The target is a DUF2584 family protein from Cyanophyceae.

Target sequence: MGMPCEVNSILKLKRSQGFPDHLKVGVKHQTSKEGYRIIPIDVPIALVDEDWVAHADIVIRKLTWENNKTTMEFEIKRIYSHPLSVK

Starting antibody Fv, numbered sequentially along each chain: VH: QVQLVQSGAEVKKPGASVKVSCKAFGYTSLNYSIHWVRQAPGQGLEWVGWILIKTGRTRYAQKFQGRVTMTRDTSISTAYMELSRLRSDDTAVYYCARTEYTRRSIKESWGQGTMVTVSS VL: DIQMTQSPSSVSASVGDRVTIACQASQYISNKLNWYQQRPGKAPQLLIYAASTLQSGVPSRFSGSGSGTDFTLTINSLQPEDFATYYCQQDYALPTTFGGGTKLEIK

In silico complex, binder last:
């Protein structure tokens, strides 16, 4: 259930999970996380780093469930001018 | 109260590099960013990029990507901006600005500026 | 990039006057609009953030309004120390961008 209540659902990535070194609007990225996960597609969500800092709006364009992993293709939509702590 | 002191004016030839420093006084938190903003003589303000002091993560305006490097040394509370392959249109005053977001406010301080002159 | 258009580019006014400066964004920026004051030879100083919130220490004669794309800075009783150039800045998206500035000259 979405506490995201808020439409403030997030994708949290560590560097080891592929948090992008350089954000550029329109660029697509792919990442995988363990387990089958339900995450909104085609709506803006926040890209959050391992320190719980939000950097950008992204949109997930594709989810794939295979071999107990969730693979996500996401597109950078807007890069925040100031990173935001979400804790 | 935070005060930012920048390194002194620089005169460079085209093709050279410049490294400007920005030292912070009067604060111990690492939860802030340093923005670099430049202003050509008689012109407006242009954002160059920022660095997150806690992590060292950087973001640069696209026009500077590949020519600018921002770093910091937390042990001496100093941030740096290095701009390479200088050209005459890089002549500007370069400001550092410290921005700290709290839950409900913005704390922001600016350095005095560093004039960088690039002439052939 | 989001372009910020300020008007007018300069204005002359007398002490005590009300001055209004406009800023328009080329696309939606919510309320993520800041106003800066820059006195000659000095660094910019933040006056207003989030379109209408006064920074600590800023006199109440300054006010900001607007959201979306159209924003206004108002100085209600112009003082001699208000002689400066004023910039709007969007901080909605990178690269953060500034308006071209409005030079306020005191008659």
């Amino acid at each position: 259930m979405g506490m995201p209540c808020e439409v403030n659902s997030i994708l949290k990535l560590k560097r080891s999970q592929g948090f992008p070194d350089h954000l550029k609007v329109g660029v697509k990225h792919q990442t995988s996380k363990e387990g089958y996960r339900i995450i909104p597609i085609d709506v803006p969500i926040a890209l959050v780093d391992e320190d719980w800092v939000a950097h950008a709006d992204i949109v997930i364009r594709k989810l794939t469930w295979e071999n107990n992993k969730t693979t996500m293709e996401f597109e950078i939509k807007r890069i925040y001018s100031h990173p935001l702590s979400v804790k | 109260q935070v005060q930012l002191v920048q390194s002194g004016a620089e005169v460079k030839k085209p093709g050279a590099s410049v490294k400007v420093s920005c030292k912070a006084f009067g604060y111990t938190s690492l939860n802030y960013s340093i923005h670099w903003v430049r202003q050509a003589p008689g012109q407006g303000l242009e954002w160059v990029g920022w660095i997150l002091i806690k992590t060292g993560r950087t973001r640069y305006a696209q026009k500077f990507q590949g020519r600018v490097t921002m770093t910091r040394d937390t042990s001496i509370s100093t941030a740096y901006m290095e701009l390479s392959r200088l050209r005459s249109d890089d002549t500007a005053v370069y400001y550092c600005a410290r921005t700290e977001y709290t839950r409900r406010s913005i704390k922001e301080s600016w350095g005095q500026g560093t004039m960088v002159t690039v002439s052939s | 990039d989001i372009q910020m258009t300020q008007s007018p580019s300069s204005v002359s006014a007398s002490v005590g006057d009300r001055v209004t400066i406009a800023c328009q964004a080329s696309q939606y920026i919510s309320n993520k609009l800041n106003w800066y004051q820059q006195r000659p030879g000095k660094a910019p100083q933040l006056l207003i953030y989030a379109a209408s919130t006064l920074q600590s220490g800023v006199p109440s004669r300054f006010s900001g309004s607007g959201s979306g794309t159209d924003f206004t800075l108002t100085i209600n009783s112009l003082q001699p120390e208000d002689f400066a150039t004023y910039y709007c800045q969007q901080d909605y998206a990178l690269p953060t961008t500034f308006g071209g500035g409005t030079k306020l000259e005191i008659k």

Every structure and every verdict on binding here comes from computation, not from experiment.

## Step 1: VH Y101V

The change VH Y101V, in CDR-H3, is predicted to be tolerated. The tyrosine lies against target H82 and hydrogen bonds to it, whereas the valine sits against target G2, M3 and P4. Valine has no hydroxyl to offer, but its new packing near the target's N-terminus may make up for that. The starting design remains the running best.

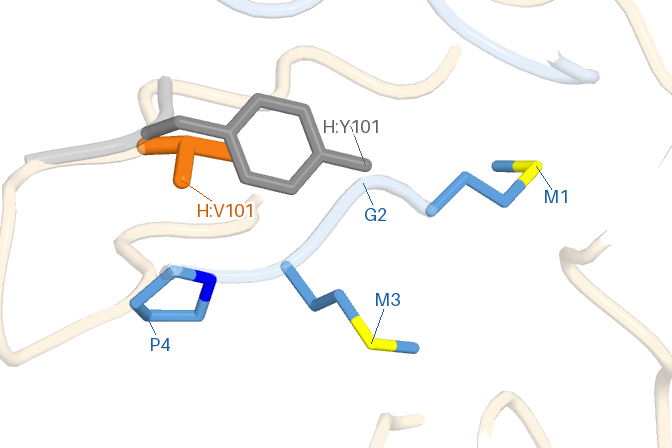
VH Y101V beside target M1 to P4, with the old binder laid onto the new pose, the old side chain in gray, the new one in orange and target residues in blue. In every panel, a dashed line is a polar contact in that particular model; the text counts only contacts that most of the models share.

## Step 2: VH R57I and VL A93P

Combining VH R57I in CDR-H2 with VL A93P in CDR-L3 makes the design far less likely to bind, by the model. Beforehand, the arginine rests on target H55, near the similarly charged target R15, and the alanine touches target R78. The variant cannot be placed reliably, so its contacts are unknown. Isoleucine removes a charge and proline restricts the backbone, and either could be responsible.

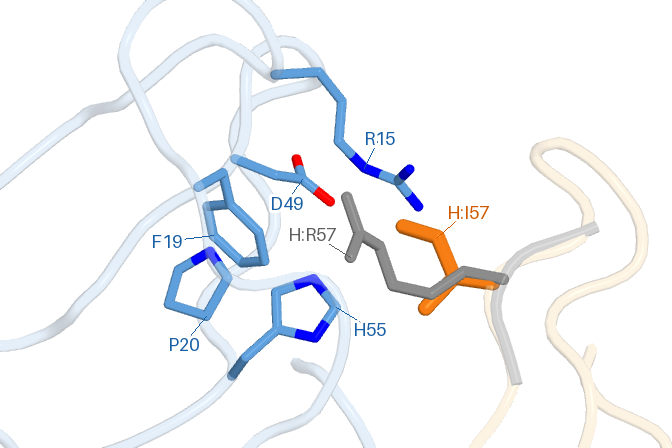
VH R57I with target R15, F19, P20, D49 and H55.

## Step 3: VL D91L

With VL D91L in CDR-L3, the modelled interaction is about as strong as before. Both residues hydrogen bond to target S81 through their backbone. Leucine adds packing against target H82, while VH Y101 loses its hydrogen bond to that histidine. Gain and loss may cancel, and the change is not kept.

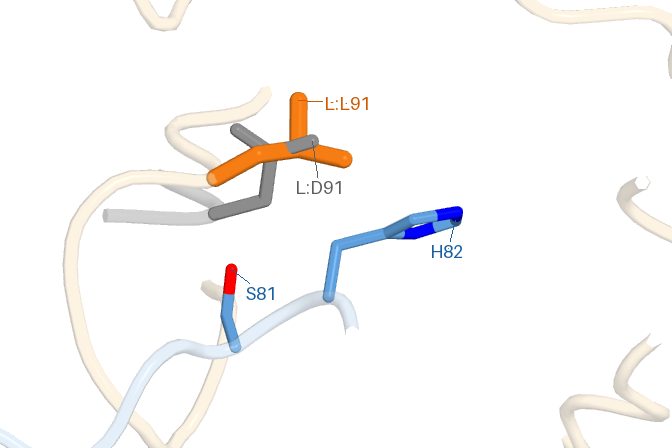
VL D91L next to target S81 and H82.

## Step 4: VH R57E and VL A93D

Together, VH R57E and VL A93D are predicted to be severely damaging. The original residues contact target H55 and R78 respectively, and the variant has no trustworthy pose to compare. Acidic side chains might seem natural partners for target R15 and R78, but the site also carries the acidic D49, E50 and D51. Repulsion is one possible explanation, though neither change can be singled out.

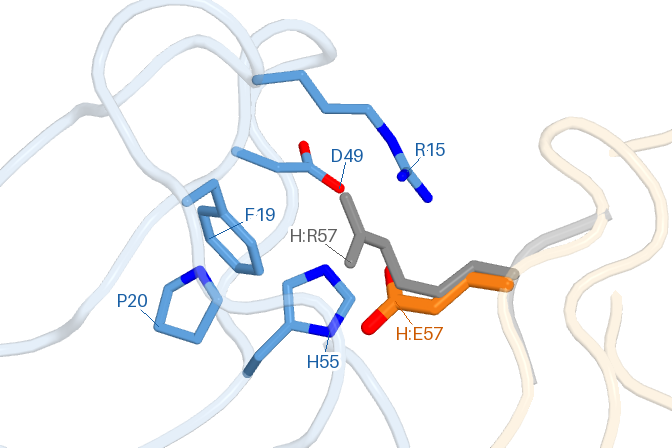
VH R57E, laid onto the earlier design's pose, with target R15, F19, P20, D49 and H55.

## Step 5: VL Y92S

The CDR-L3 variant VL Y92S is expected to be a weaker binder, so the starting design stays. The tyrosine lies against target R78 and also hydrogen bonds to it through its backbone. Serine could in principle keep that bond, but the model finds no dependable placement for the variant. The aromatic ring, a common partner for arginine, may help seat this loop.

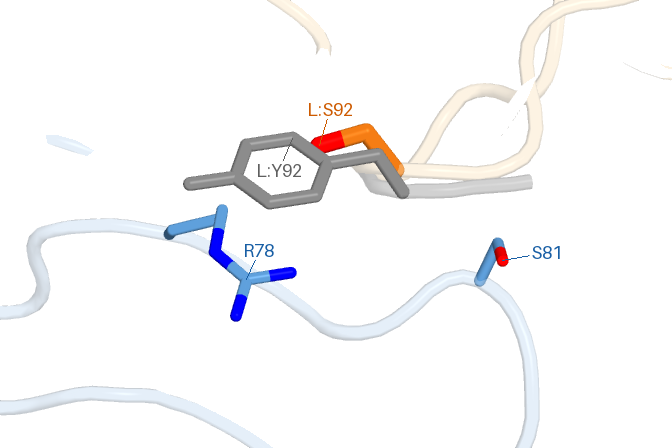
VL Y92S alongside target R78 and S81.

## Step 6: VL L94A

VL L94A, also in CDR-L3, is predicted to be advantageous and becomes the running best. Leucine touches target I79 and S81 and shares a main-chain hydrogen bond with I79. Alanine keeps both the bond and the packing at I79, giving up only S81.

Over in CDR-H2, VH T55 now meets target D51, and VH R59 hydrogen bonds to the backbone of target Y80. A smaller side chain on VL may let VH settle closer to the target.

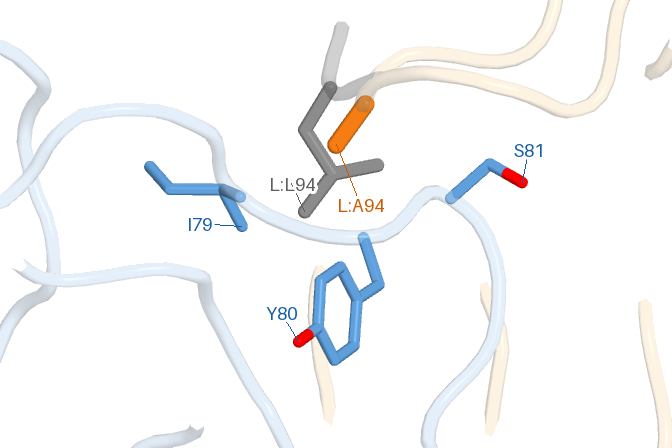
VL L94A with target I79, Y80 and S81.

## Step 7: VH Y101F

Adding VH Y101F leaves the design about equally likely to bind, by the model. In the running best, the tyrosine touches target H82 without hydrogen bonding to it. Phenylalanine keeps that contact and also reaches target L84. The hydroxyl appears dispensable here, but the extra packing brings no clear benefit, and tyrosine stays.

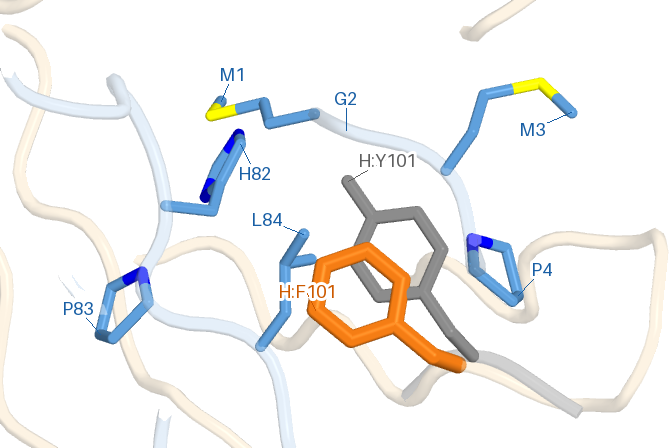
VH Y101F among target M1 to P4 and H82 to L84.

## Step 8: VL D91A

By the score, VL D91A is level with the running best, and it is set aside. Alanine makes the same backbone hydrogen bond to target S81 as aspartate does. As with leucine in step 3, the position probably accepts a very different side chain because that bond belongs to the main chain.

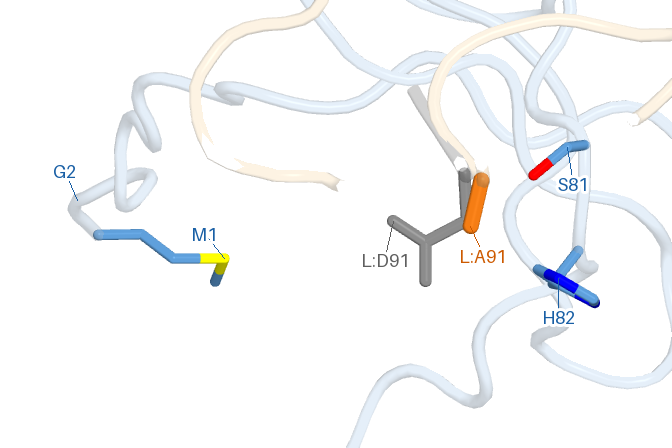
VL D91A with target M1, G2, S81 and H82.

## Step 9: VH T55S

The modelled interaction gets stronger with VH T55S in CDR-H2, which joins VL L94A in the running best. Threonine presses against target D51, whereas serine only grazes target E50 and D51. Meanwhile, VH Y101 gains a contact with target V53. Dropping a methyl group while keeping the hydroxyl may ease the fit beside this acidic loop, so less contact at one position need not be a loss.

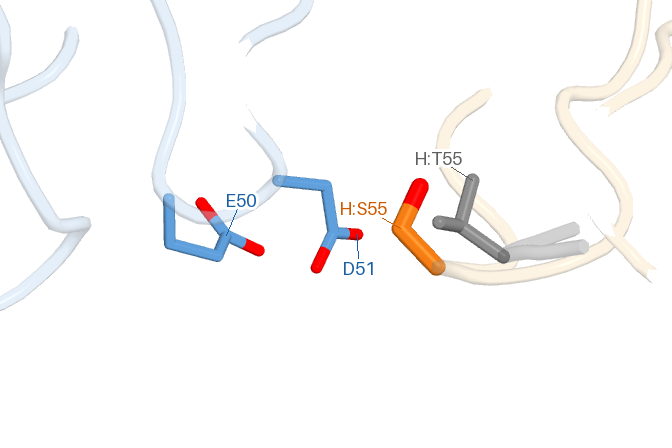
VH T55S near target E50 and D51.

## Step 10: VH R103K

VH R103K in CDR-H3 is predicted to be tolerated, but is not carried forward. Arginine just brushes target S85 and V86, and lysine makes no consistent contact. The pose shifts: at target H82, VH Y101 gains a hydrogen bond and VL D91 gains packing, while VH T99 loses its contact. VH Y101 also leaves target V53. The rearrangement looks like an even trade.

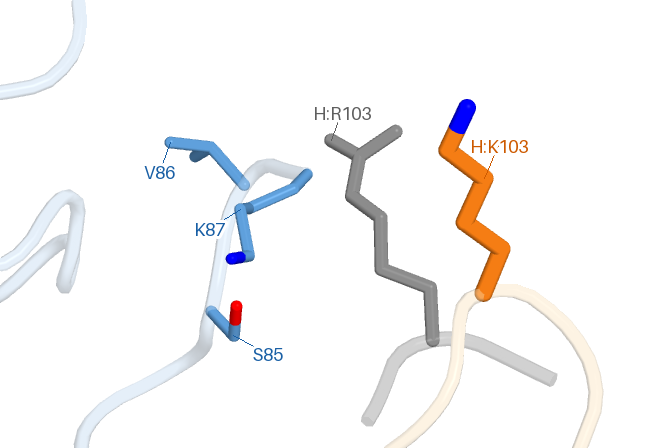
VH R103K with target S85, V86 and K87.

## Step 11: VH Y101R

VH Y101R is superior by the score and enters the running best. The tyrosine lies against target V53, L84 and S85. Arginine contacts target H82 and L84 and preserves the main-chain hydrogen bond with S85, while nearby VH R103 gains packing on target L84.

The long, flexible side chain may help CDR-H3 fit along this target loop. The contacts do not fully explain the gain, however, since phenylalanine also reaches H82 and L84 in step 7 without a benefit.

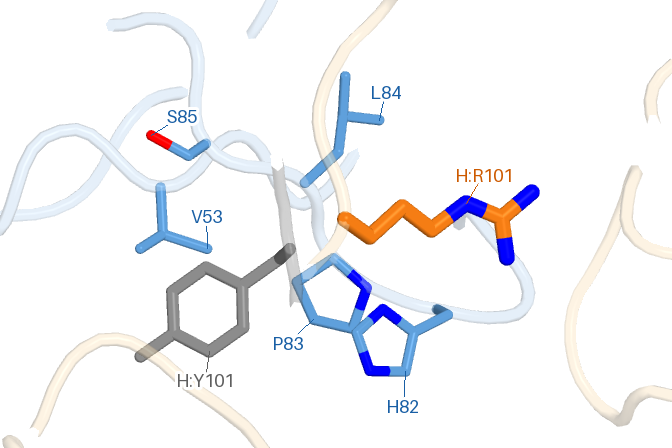
VH Y101R with target V53 and H82 to S85.

## Step 12: VH R57L and VH R101L

A design carrying both VH R57L and VH R101L is less likely to bind, by the model. In the running best, VH R57 forms salt bridges with target D49 and E50 and lies against target R15 and F19. Leucine there only skims target R15, D49 and H55.

At VH 101, leucine retains the main-chain bond with target S85 but loses the packing on H82 and L84. VH R59 also comes away from target I79. Both changed positions lose contacts, so the cost cannot be assigned to just one.

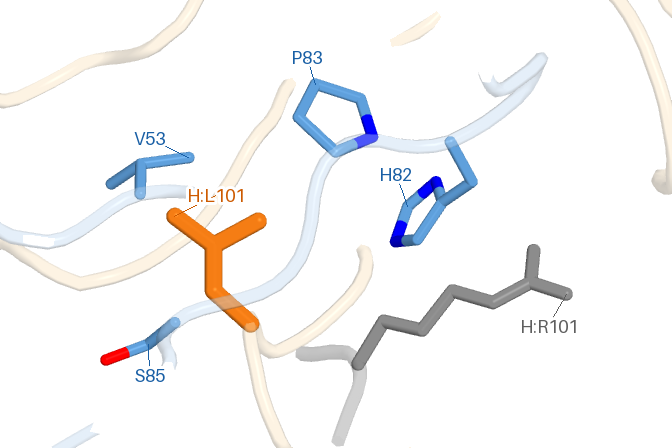
VH R101L with target V53, H82, P83 and S85, the old binder laid onto the new pose.

## Step 13: VH I106F

The CDR-H3 change VH I106F makes little difference to the modelled interaction and is not kept. Neither isoleucine nor phenylalanine holds a lasting contact with the target here, which probably accounts for the result. Elsewhere, VH R59 exchanges its packing on target I79 for a hydrogen bond to the backbone of target Y80.

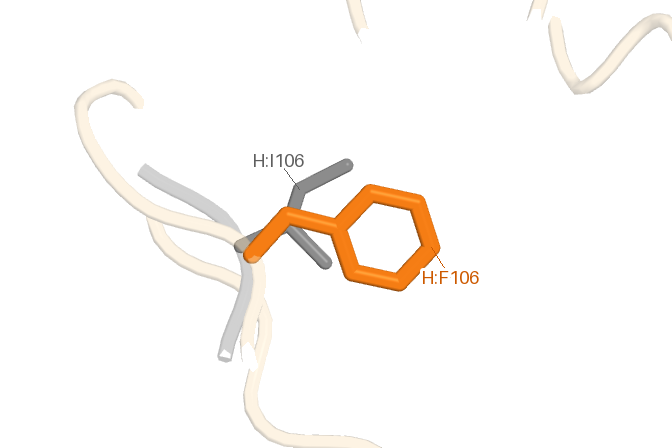
VH I106F, with no target residue close enough to be drawn.

## Step 14: VH S33P

VH S33P, in CDR-H1, is expected to bind about as well as the running best, which stays in place. Serine's hydrogen bond to target H82 gives way to proline packing against H82 and P83. VH N31 gains a hydrogen bond to the backbone of target D51, and VH Y32 meets target S85.

In return, VH W50 and VH R101 lose their bonds to the backbone of target S81 and S85 respectively, and VH R103 leaves target L84. A neutral outcome can hide a good deal of rearrangement.

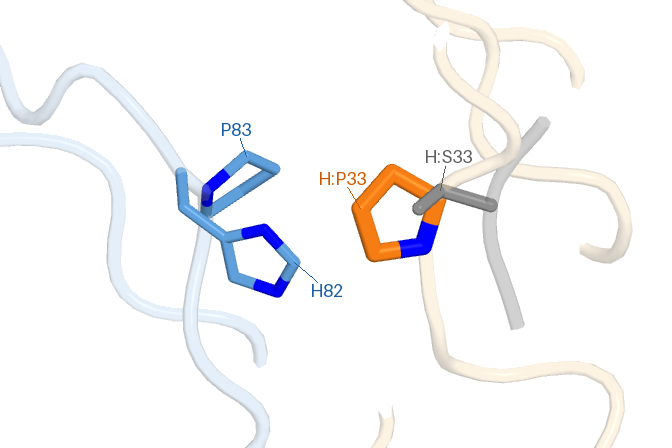
VH S33P beside target H82 and P83.

## Step 15: VH R57I

On its own, VH R57I is predicted to be damaging. Isoleucine rests on target H55, giving up arginine's salt bridges with target D49 and E50 and its packing on R15 and F19. VH R59 again loses target I79. The change does remove a positive charge from beside target R15, but the result suggests that arginine's favorable contacts outweigh that repulsion.

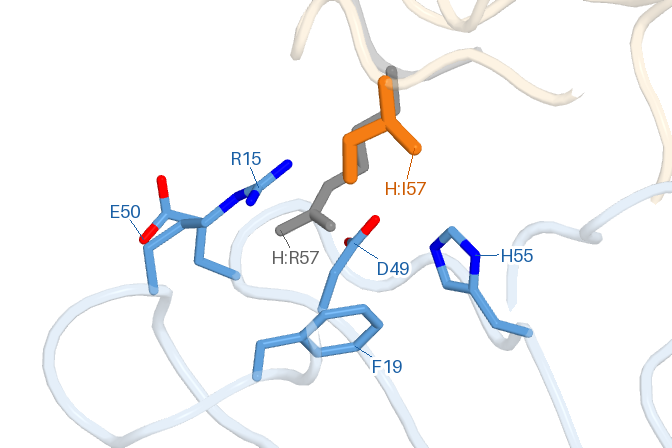
VH R57I with target R15, F19, D49, E50 and H55.

## Step 16: VH R101Y and VH T102V

Pairing VH R101Y with VH T102V in CDR-H3 gives a design that is inferior by the score. Tyrosine still touches target H82 and L84 and adds a hydrogen bond to H82, but the main-chain bond with target S85 disappears. Valine loses threonine's faint contact with target L84 and S85, and VH R103 slips off L84. The result agrees with the preference for arginine in step 11, although the valine may contribute too.

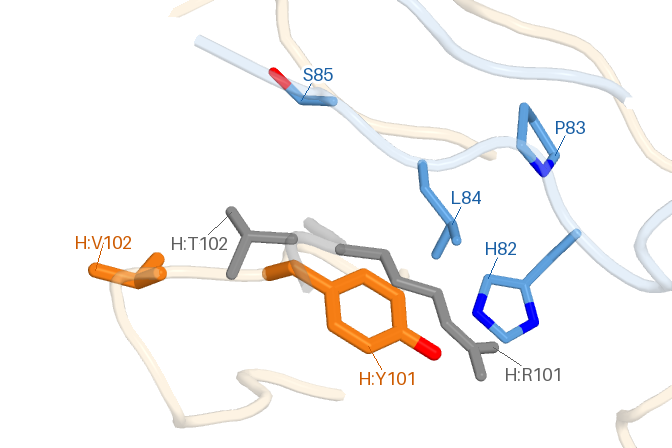
VH R101Y and VH T102V along target H82 to S85.

## Step 17: VH I106F and VL D91A

With VH I106F and VL D91A together, the design is expected to be a stronger binder and becomes the running best. Phenylalanine now lies against target H82, where isoleucine has no stable contact, and alanine keeps the backbone bond to target S81. VH L52 gains packing on target V53, VL A93 meets target R78, and the VL Y92 backbone bonds to target S81. Hydrogen bonds from VH H35 to target H82 and from VH W50 to target S81 are lost.

Each change is neutral alone, although VL D91A is tried singly only on an earlier design. The smaller alanine may make room for the ring to reach H82, but the credit belongs to the pair.

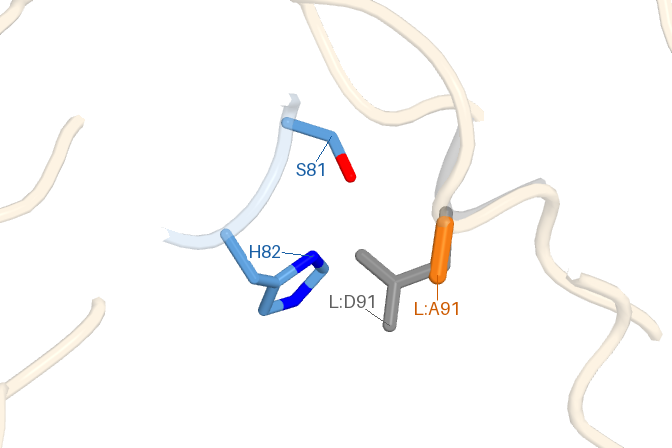
VL D91A next to target S81 and H82.

## The overall best

The design from step 17 is the best of the series and, by the model, far more likely to bind than the start. It carries VH T55S, Y101R and I106F with VL D91A and L94A, and its interface is predicted with confidence.

Final sequence: VH: QVQLVQSGAEVKKPGASVKVSCKAFGYTSLNYSIHWVRQAPGQGLEWVGWILIKSGRTRYAQKFQGRVTMTRDTSISTAYMELSRLRSDDTAVYYCARTERTRRSFKESWGQGTMVTVSS VL: DIQMTQSPSSVSASVGDRVTIACQASQYISNKLNWYQQRPGKAPQLLIYAASTLQSGVPSRFSGSGSGTDFTLTINSLQPEDFATYYCQQAYAAPTTFGGGTKLEIK

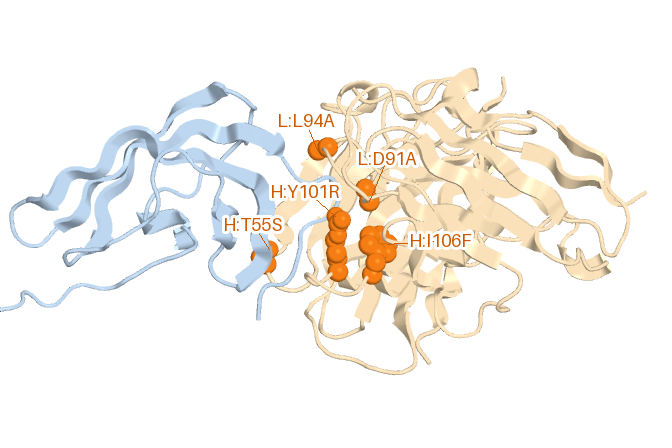
The whole final complex, with the target in pale blue, the binder in pale orange and side chains that differ from the start as orange spheres.

## What this target wants

The predictions favor a binder that follows the target from R78 to S85. CDR-L3 holds target R78, I79 and S81 through backbone hydrogen bonds, with tyrosine preferred over serine at VL 92 and a small alanine over leucine at VL 94. Target H82 is surrounded by VH H35, R101 and F106 and by VL T96, while VH W50 and L52 cover target P83. Arginine is the favored residue at VH 101, and the aromatic ring at VH 106 helps when paired with alanine at VL 91.

At the target's acidic D49 to D51 stretch, the model prefers a long, positive arginine at VH 57 and a small, polar serine at VH 55. It argues against replacing that arginine: every variant that does so fares worse, although only isoleucine is tested alone. Proline and aspartate at VL 93 appear only in unfavorable pairs, so alanine remains the best-supported choice there.